Engineer: The target is a cytochrome c from Acidobacteriota, and the binder is a nanobody. Each chain is numbered sequentially, without antibody numbering.

Target: MTNRRLGALAALLSLAPLPLLAAEPSRSETWMTYCAVCHGDDGKAQTEKGKEKGARDLTNRKWQDSVDDPRLLKSITKGRDKMPAFGKKLTAEEIQALVEEVRAIGGKKGS

Starting binder: EVQLVESGGGLVQAGGSLRLSCAASGSTLGTYSMRWYRQAPGKQRELVASITSDGSTDYVDSVKGRFTISRDNAENTLYLQMNSLKPEDTAVYYCWDGGLRDDYVAYWGQGTQVTVSS

Here is the predicted structure of the unmutated complex.
């Protein structure tokens, strides 16, 4: 009497989707609503409106190093040149989060 | 003031196609870029495709060759043609309008659900 043997080494590894070390796009909805029109999701200010308004390329490391966080906060809150003020549209907490997003785009500046 | 209304979402089998529409009501579409974003459960909203005022398009790598963004000559309507759909495309899809010349904020639609079953 011979019985059949099925030695199927089933790949019982549920393949974890480990190759996605790449972060999801990390732009907040606040950024996409209030900043991206001119600065882009990438902060490079290469949108049509950004070029027309002369929006700053936020990825520029030299500029990032030349400006401190209080100045960024003031610019977002009160506006600067052709950049509108957001102090009446956004809470102080939302504006602080945008300062952090600006720094993430260009690499954080040490305090 | 500007209302964006998405339609065309639904349930579809893998390999299938859907065409999303985004129509502006109460005003015209913006004169600058328009975009489609998507948000899968538990993930951040991500850019899918964009189209500029002169018709230049751009796509995230995961949808290149499968999705086509377009604007209709009938005006006020943005489209996303989605072919060869995969389960990974399952998300709520949002229309994004960069507004008119003097707008400094973008406008969002309410979103339309796309579900791709295997």
């Amino acid at each position: 009497m011979t019985n059949r043997r099925l030695g199927a080494l089933a790949a019982l590894l549920s393949l974890a989707p480990l190759p996605l070390l790449a972060a999801e796009p990390s732009r907040s909805e606040t950024w996409m609503t209030y900043c991206a029109v001119c600065h882009g999701d990438d902060g490079k200010a290469q949108t049509e409106k950004g070029k027309e308004k002369g929006a700053r390329d936020l990825t520029n490391r030299k500029w990032q190093d030349s400006v401190d966080d209080p100045r960024l906060l003031k610019s977002i809150t009160k506006g600067r040149d052709k950049m509108p003020a957001f102090g009446k549209k956004l809470t102080a907490e939302e504006i602080q989060a945008l300062v952090e997003e600006v720094r993430a785009i260009g690499g954080k500046k040490g305090s | 003031e500007v209302q964006l209304v998405e339609s065309g979402g639904g349930l579809v089998q893998a390999g299938g196609s859907l065409r999303l529409s985004c129509a502006a009501s109460g005003s015209t579409l913006g004169t600058y870029s328009m975009r489609w974003y998507r948000q899968a459960p538990g993930k951040q909203r991500e850019l899918v495709a964009s189209i500029t005022s002169d018709g230049s398009t751009d796509y995230v790598d995961s949808v290149k060759g499968r999705f086509t963004i377009s604007r209709d000559n009938a005006e006020n309507t943005l489209y996303l043609q989605m072919n060869s759909l995969k389960p990974e495309d399952t998300a709520v899809y949002y229309c994004w309008d960069g507004g008119l010349r003097d707008d400094y904020v973008a406008y969002w639609g309410q979103g339309t659900q796309v579900t791709v079953s295997s």

How does it sit?

Analyst: All structures and outcomes here are computed by a structure prediction model, not measured. The binder's CDR1 and CDR2 gather around target Glu48, and its CDR3 backbone hydrogen-bonds to target Lys49. Binder Arg35, Arg45 and Arg101 form salt bridges with target Asp41, Glu29 and Glu52, respectively. Framework residues Tyr37 and Trp108 rest against target Met32.

Engineer: The opening trial puts tyrosine in place of Arg101, tryptophan in place of Asp103 and proline in place of Ala106, all in CDR3. I claim it binds better. Agree or disagree?

Analyst: Disagree; predicted binding is far worse, with no reliable pose. Tyrosine cannot replace Arg101's salt bridge, and Asp103 gives way to a bulky ring beside target Lys49. Proline lacks a backbone NH, which may disrupt Ala106's backbone bond to target Thr33.

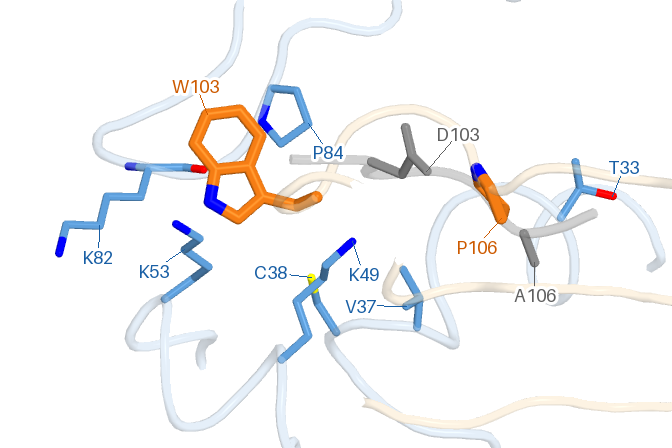
Tryptophan in place of Asp103 and proline in place of Ala106 near target Thr33 and Lys49, with old side chains gray, new ones orange and target residues blue. These views use one predicted model apiece and draw its polar contacts as dashes; a bond that most other predictions lack is treated as absent in the text.

Engineer: With tryptophan in place of Tyr32, leucine in place of Arg35 and proline in place of Ser53, is the binder stronger or weaker?

Analyst: Much weaker in the model, and its placement is uncertain. In the incumbent, our best design so far, these residues bond to target Glu52, Asp41 and Glu48, respectively. Removing two hydroxyls and a positive charge probably leaves those acids short of partners.

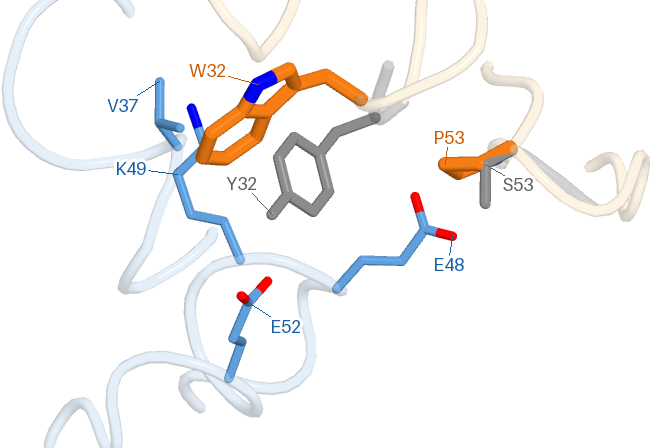
Tryptophan in place of Tyr32 and proline in place of Ser53, overlaid on the earlier pose near target Glu48 and Glu52.

Engineer: Would glycine in place of Ser33, leucine in place of Ser53 and valine in place of Ala106 hurt binding?

Analyst: Yes, it's predicted to hurt badly, and no dependable pose emerges. Both serines hydrogen-bond to target Glu48, and neither replacement has a polar side chain. Valine might also crowd target Thr33.

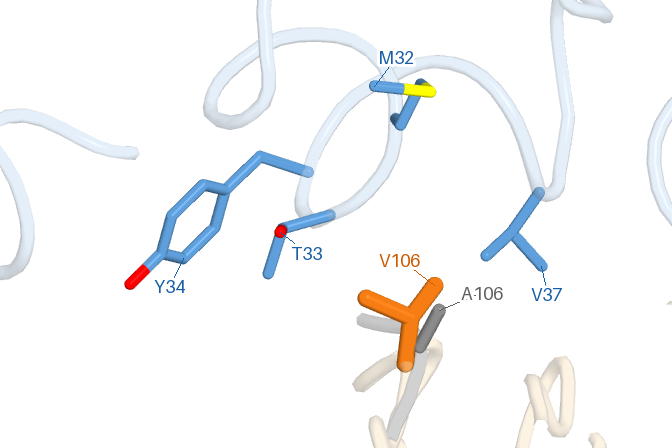
Valine in place of Ala106, overlaid on the earlier pose near target Thr33 and Tyr34.

Engineer: Good or bad for binding: glutamine in place of Ser53, leucine in place of Gly98 and serine in place of Arg101?

Analyst: Very bad, by prediction, with the docking unresolved. Glutamine may be too long to copy Ser53's bond to target Glu48. Leucine adds bulk where Gly98's backbone meets target Lys49, and serine gives up the salt bridge to target Glu52.

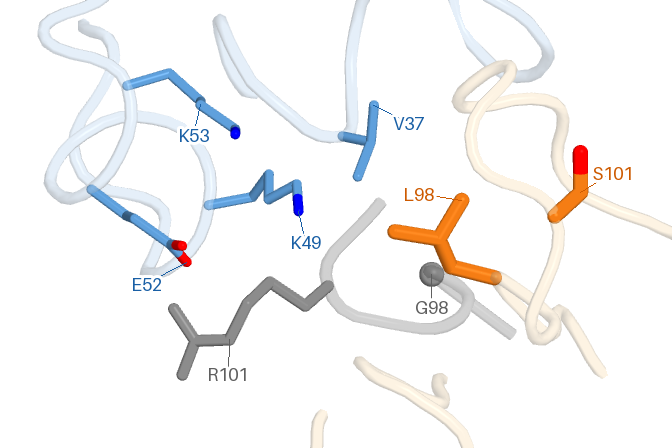
Leucine in place of Gly98 and serine in place of Arg101 near target Lys49 and Glu52.

Engineer: Take threonine in place of Ser33, glycine in place of Asp54 and phenylalanine in place of Tyr104. The claim is that this beats the incumbent.

Analyst: Agreed, it's predicted to bind better, and all three edits carry forward. Binder Thr33 keeps the backbone bond to target Glu48 and adds a side-chain bond, perhaps because its methyl group steadies the hydroxyl. Gly54 only grazes that glutamate, as the aspartate does. Phe104 retains the packing against target Lys53 and Pro84, so the tyrosine's hydroxyl seems dispensable. No edit can take sole credit.

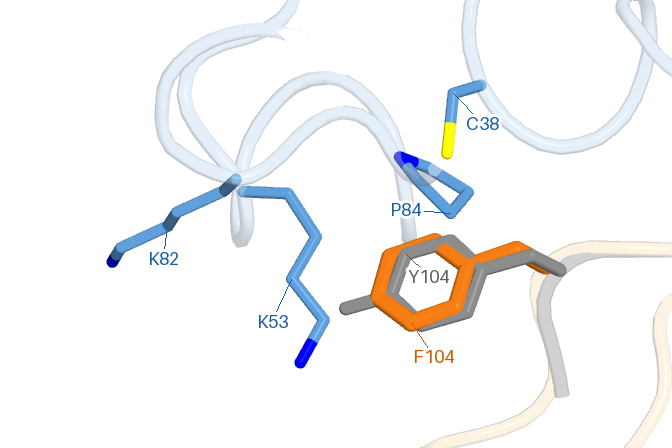
Phenylalanine in place of Tyr104 near target Cys38, Lys53 and Pro84.

Engineer: Stronger or weaker with glutamine in place of Tyr32, serine in place of Thr52 and methionine in place of Gly98?

Analyst: Far weaker, the model says. Tyr32 lies against target Glu48 and Lys49 and bonds to target Glu52, whereas glutamine merely brushes the first. Ser52 loses threonine's packing on that same glutamate. Met98 keeps its backbone bond and reaches target Val37 and Thr47, apparently without compensating.

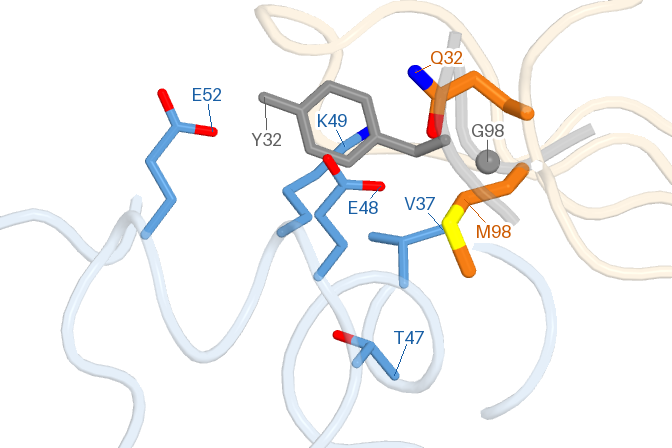
Methionine in place of Gly98 and glutamine in place of Tyr32 near target Val37, Thr47 and Glu48.

Engineer: Would leucine in place of the binder's Thr33, serine in place of Gly99 and leucine in place of Val105 do harm?

Analyst: Yes, a large loss is predicted, without a trustworthy pose. Leu33 has no hydroxyl for target Glu48. Gly99 hardly meets the target but may help CDR3 turn, and Leu105 could fit against target Tyr34 less well than valine.

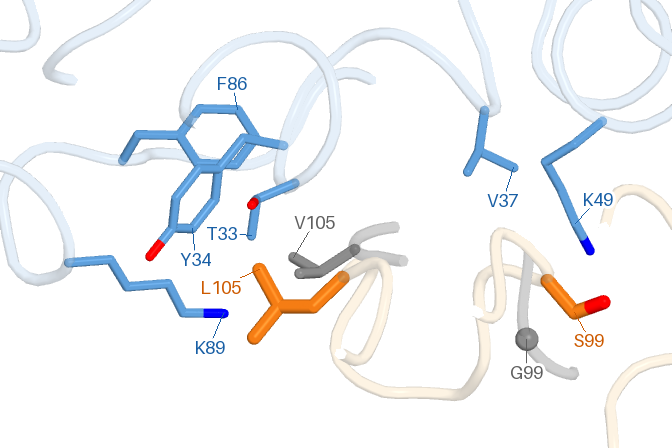
Leucine in place of Val105 and serine in place of Gly99 near target Tyr34 and Lys49.

Engineer: Lysine in place of Tyr32, lysine in place of Thr52 and glutamine in place of Asp103: good or bad?

Analyst: Bad, by a wide predicted margin. Lysines might seem suited to target Glu48 and Glu52, but neither forms a salt bridge. Tyr32's contacts vanish, Thr52's packing fades, and binder Thr33 loses its backbone bond. Gln103 keeps its backbone bond to target Lys49. Fit seems to matter more here than charge alone.

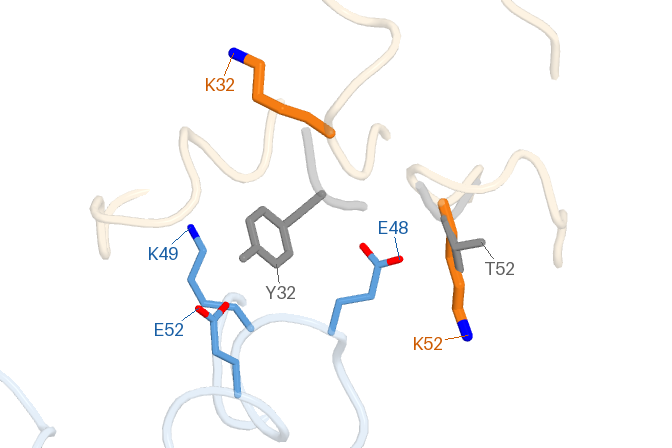
Lysine in place of both Tyr32 and Thr52 near target Glu48, Lys49 and Glu52.

Engineer: Suppose I claim better binding for isoleucine in place of Trp96, serine in place of Gly98 and proline in place of Phe104.

Analyst: I disagree; it's predicted to be much worse, with no settled pose. Trp96 bonds to target Met32's backbone and covers target Ala36 and Val37, while Phe104 leans on target Lys53 and Pro84. Losing both aromatic rings probably strips out much of CDR3's packing.

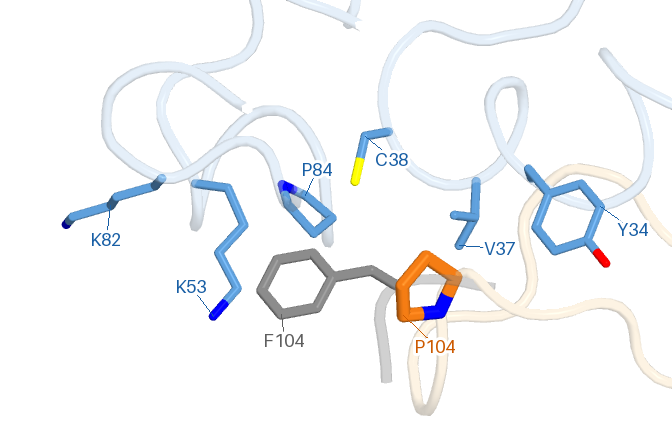
Proline in place of Phe104 near target Lys53 and Pro84.

Engineer: Would you call serine in place of the binder's Thr33, serine in place of Gly99 and aspartate in place of Arg101 stronger or weaker?

Analyst: Considerably weaker, as modelled. Ser33 barely reaches target Glu48, and Ser99 holds no lasting contact. Asp101 trades the salt bridge with target Glu52 for a backbone bond to target Lys49, while Asp103 loses its own bond there, suggesting that the loop shifts.

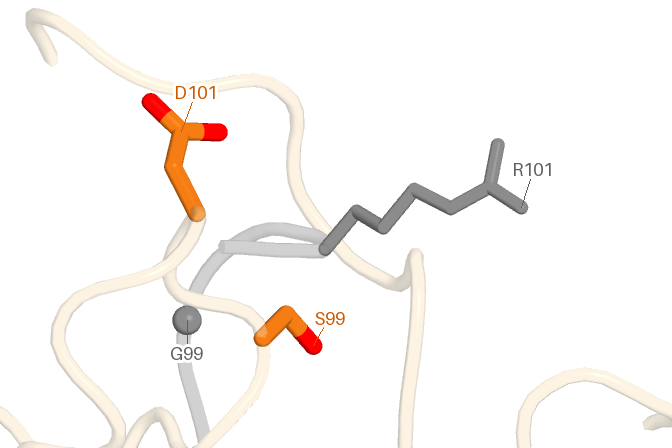
Aspartate in place of Arg101 and serine in place of Gly99, with the old binder overlaid on the new pose and no target residue near enough to draw.

Engineer: Does binding suffer with histidine in place of Arg35, methionine in place of Gly98 and tyrosine in place of Arg101?

Analyst: Yes, severely in the prediction, which cannot place the binder reliably. Mostly neutral histidine and neutral tyrosine are poor substitutes in the salt bridges to target Asp41 and Glu52. Methionine also adds bulk where Gly98 meets target Lys49.

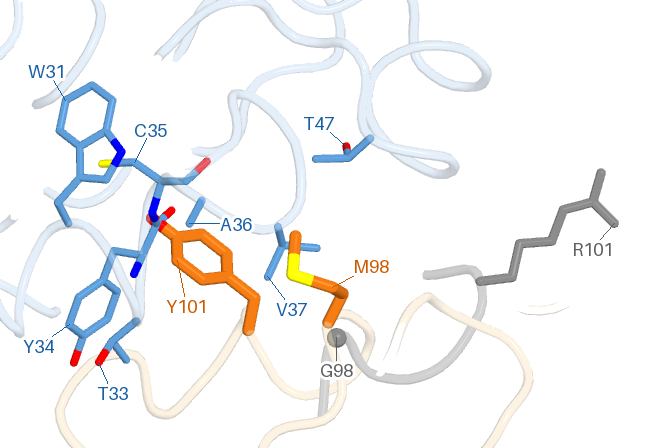
Tyrosine in place of Arg101 and methionine in place of Gly98, overlaid on the earlier pose near target Thr33, Val37 and Thr47.

Engineer: Is it good or bad to have glycine in place of Tyr32, phenylalanine in place of the binder's Thr33 and serine in place of Gly98?

Analyst: Predicted to be very bad, and the pose is uncertain. Glycine removes the ring lying across target Glu48 and Lys49, while phenylalanine replaces a hydrogen-bonding hydroxyl with bulk. CDR1's hold probably suffers on both counts.

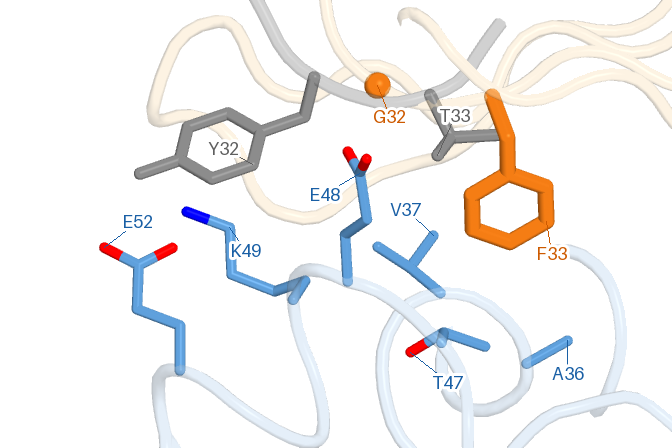
Glycine in place of Tyr32 and phenylalanine in place of Thr33 near target Glu48 and Lys49.

Engineer: Methionine in place of Leu100, lysine in place of Arg101 and glutamate in place of Asp103 give a better binder. Agree or disagree?

Analyst: Agree; predicted binding improves, and this becomes the incumbent. Positions 100 and 103 keep their backbone bonds to target Lys49. Lys101 packs against target Glu52, giving up arginine's salt bridge but also its closeness to the like-charged target Lys53. Less repulsion might help, though the contacts don't clearly explain the gain.

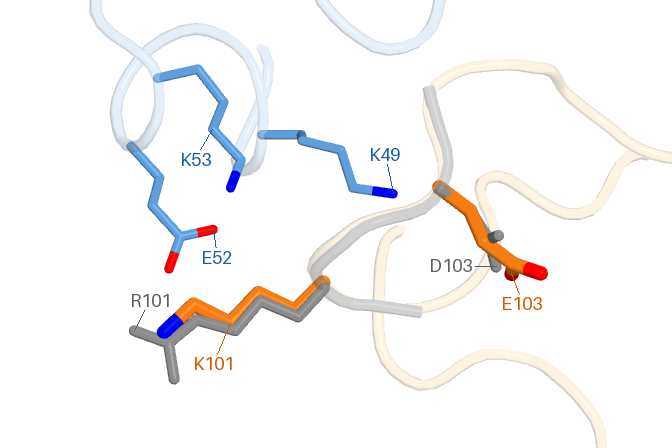
Lysine in place of Arg101 and glutamate in place of Asp103 near target Lys49, Glu52 and Lys53.

Engineer: What about serine in place of the binder's Thr33, leucine in place of Met100 and aspartate in place of Lys101: stronger or weaker?

Analyst: The prediction is far weaker. Ser33 keeps only the backbone bond to target Glu48, while Leu100 preserves its bond to target Lys49. Asp101 gains a salt bridge with target Lys53 but sits near target Glu52, where repulsion may offset it.

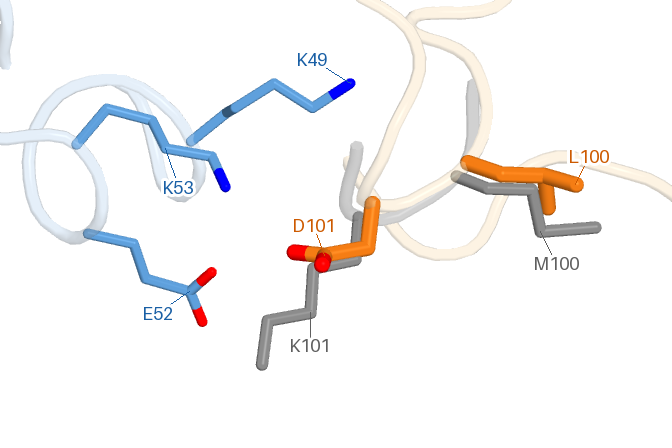
Aspartate in place of Lys101 and leucine in place of Met100 near target Lys49, Glu52 and Lys53.

Engineer: Would valine in place of the binder's Thr33, aspartate in place of Ser53 and isoleucine in place of Val105 hurt?

Analyst: Yes, it's expected to hurt greatly. Positions 33 and 53 both let go of target Glu48. Valine has threonine's shape without its hydroxyl, and aspartate probably repels the glutamate. Ile105 still meets target Tyr34 but loses target Thr33.

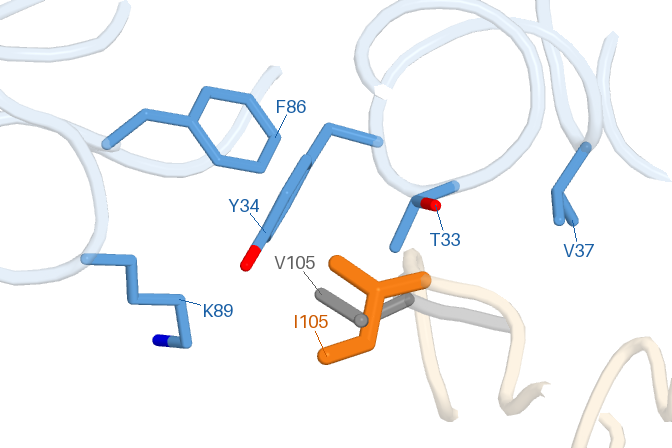
Isoleucine in place of Val105 near target Thr33 and Tyr34.

Engineer: Good or bad: asparagine in place of the binder's Thr33, glutamate in place of Asp102 and methionine in place of Val105?

Analyst: Bad, with a large predicted drop. Asn33 keeps only the backbone bond to target Glu48, and Met105 slips off target Thr33. Glu102 loses aspartate's salt bridge to target Lys53 despite having the same charge, so length may matter. Lys101 gains a bridge to target Glu52, but that seems insufficient.

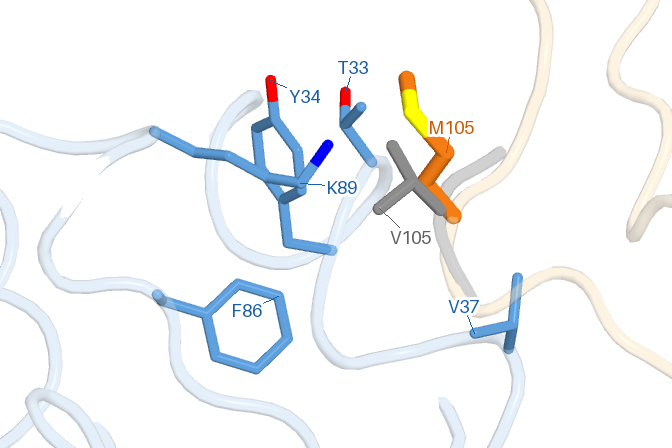
Methionine in place of Val105 near target Thr33 and Tyr34.

Engineer: My claim is that lysine in place of Arg35, alanine in place of Gly98 and arginine in place of Gly99 improve binding.

Analyst: I disagree; modelled binding is much worse. Lys35 preserves the bridge to target Asp41, but Ala98 trades its backbone bond to target Lys49 for packing on target Val37, and Arg99 finds no stable partner. Binder Asp102 and Glu103 gain salt bridges, while binder Tyr32, Arg45 and Thr52 lose packing. Replacing the flexible glycines may reshape the loop.

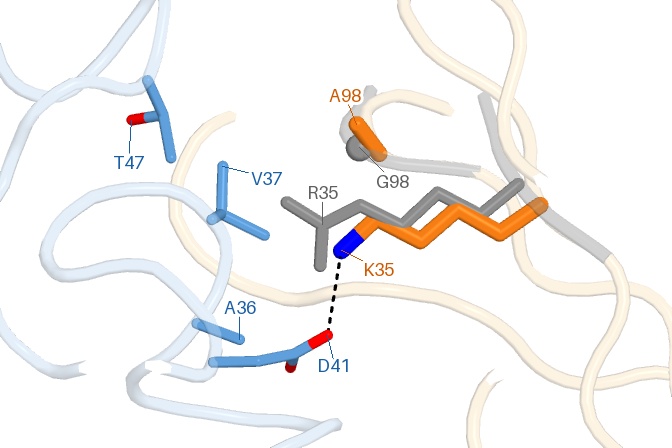
Lysine in place of Arg35 and alanine in place of Gly98 near target Val37 and Asp41.

Engineer: With asparagine in place of the binder's Thr33, arginine in place of Ser53 and tyrosine in place of Trp96, is it stronger or weaker?

Analyst: Substantially weaker, by prediction. Arg53 forms salt bridges with target Glu48 and Glu52, but Asn33 leaves the former for target Val37 and Thr47. Tyr96 keeps the backbone bond to target Met32 and packs there, abandoning target Ala36 and Val37. Those losses may outweigh the bridges.

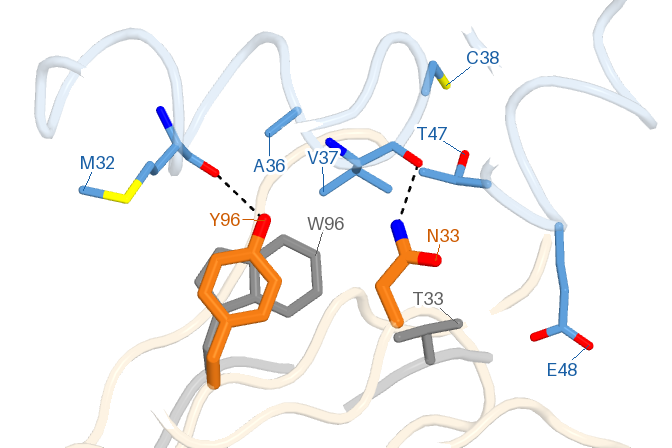
Asparagine in place of Thr33 and tyrosine in place of Trp96 near target Met32, Val37 and Glu48.

Engineer: Would tryptophan in place of Tyr32, asparagine in place of the binder's Thr33 and threonine in place of Ala106 weaken binding?

Analyst: Yes, sharply in the model, with no convincing pose. The edits remove the hydroxyls that bond to target Glu52 and Glu48, and a branched side chain at 106 may crowd target Thr33.

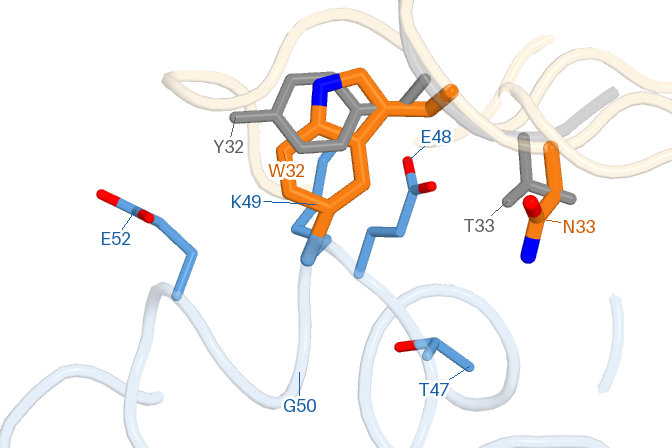
Tryptophan in place of Tyr32 and asparagine in place of Thr33 near target Glu48 and Glu52.

Engineer: Which design is best overall?

Analyst: The incumbent carrying Thr33, Gly54, Met100, Lys101, Glu103 and Phe104. It is predicted to bind far better than the start, with moderate confidence in its interface.

Final binder: EVQLVESGGGLVQAGGSLRLSCAASGSTLGTYTMRWYRQAPGKQRELVASITSGGSTDYVDSVKGRFTISRDNAENTLYLQMNSLKPEDTAVYYCWDGGMKDEFVAYWGQGTQVTVSS

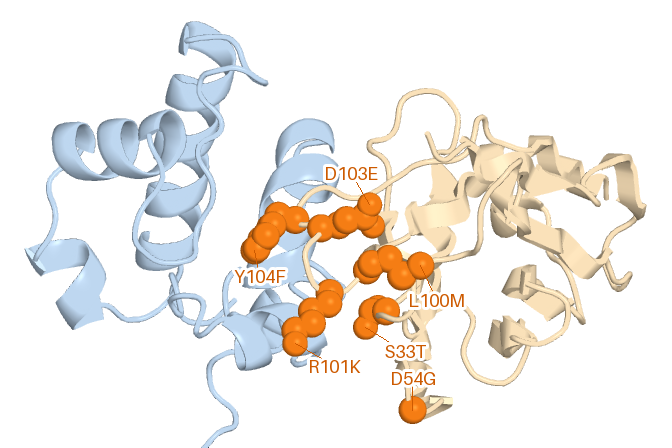
The final complex, with the target pale blue, the binder pale orange and side chains that differ from the start as orange spheres.

Engineer: What does this target want from a binder?

Analyst: Every trial combines edits, so individual preferences are inferences. The predictions favor small hydroxyl side chains around target Glu48, namely binder Thr33, Thr52 and Ser53, with binder Tyr32 alongside reaching target Glu52. They favor a CDR3 that offers its backbone to target Lys49, with glycines at 98 and 99. Binder Arg35, Arg45 and Lys101 face target Asp41, Glu29 and Glu52, while binder Asp102 pairs with target Lys53.

For packing, they favor binder Trp96 over target Ala36 and Val37, Phe104 against target Pro84, and compact Val105 and Ala106 beside target Thr33. The framework's Tyr37 and Trp108, never varied, cover target Met32.

They disfavor removing those hydroxyls or aromatic rings, enlarging the glycines, putting an acid at binder position 53 or 101, and gaining salt bridges at the expense of existing hydrogen bonds and packing.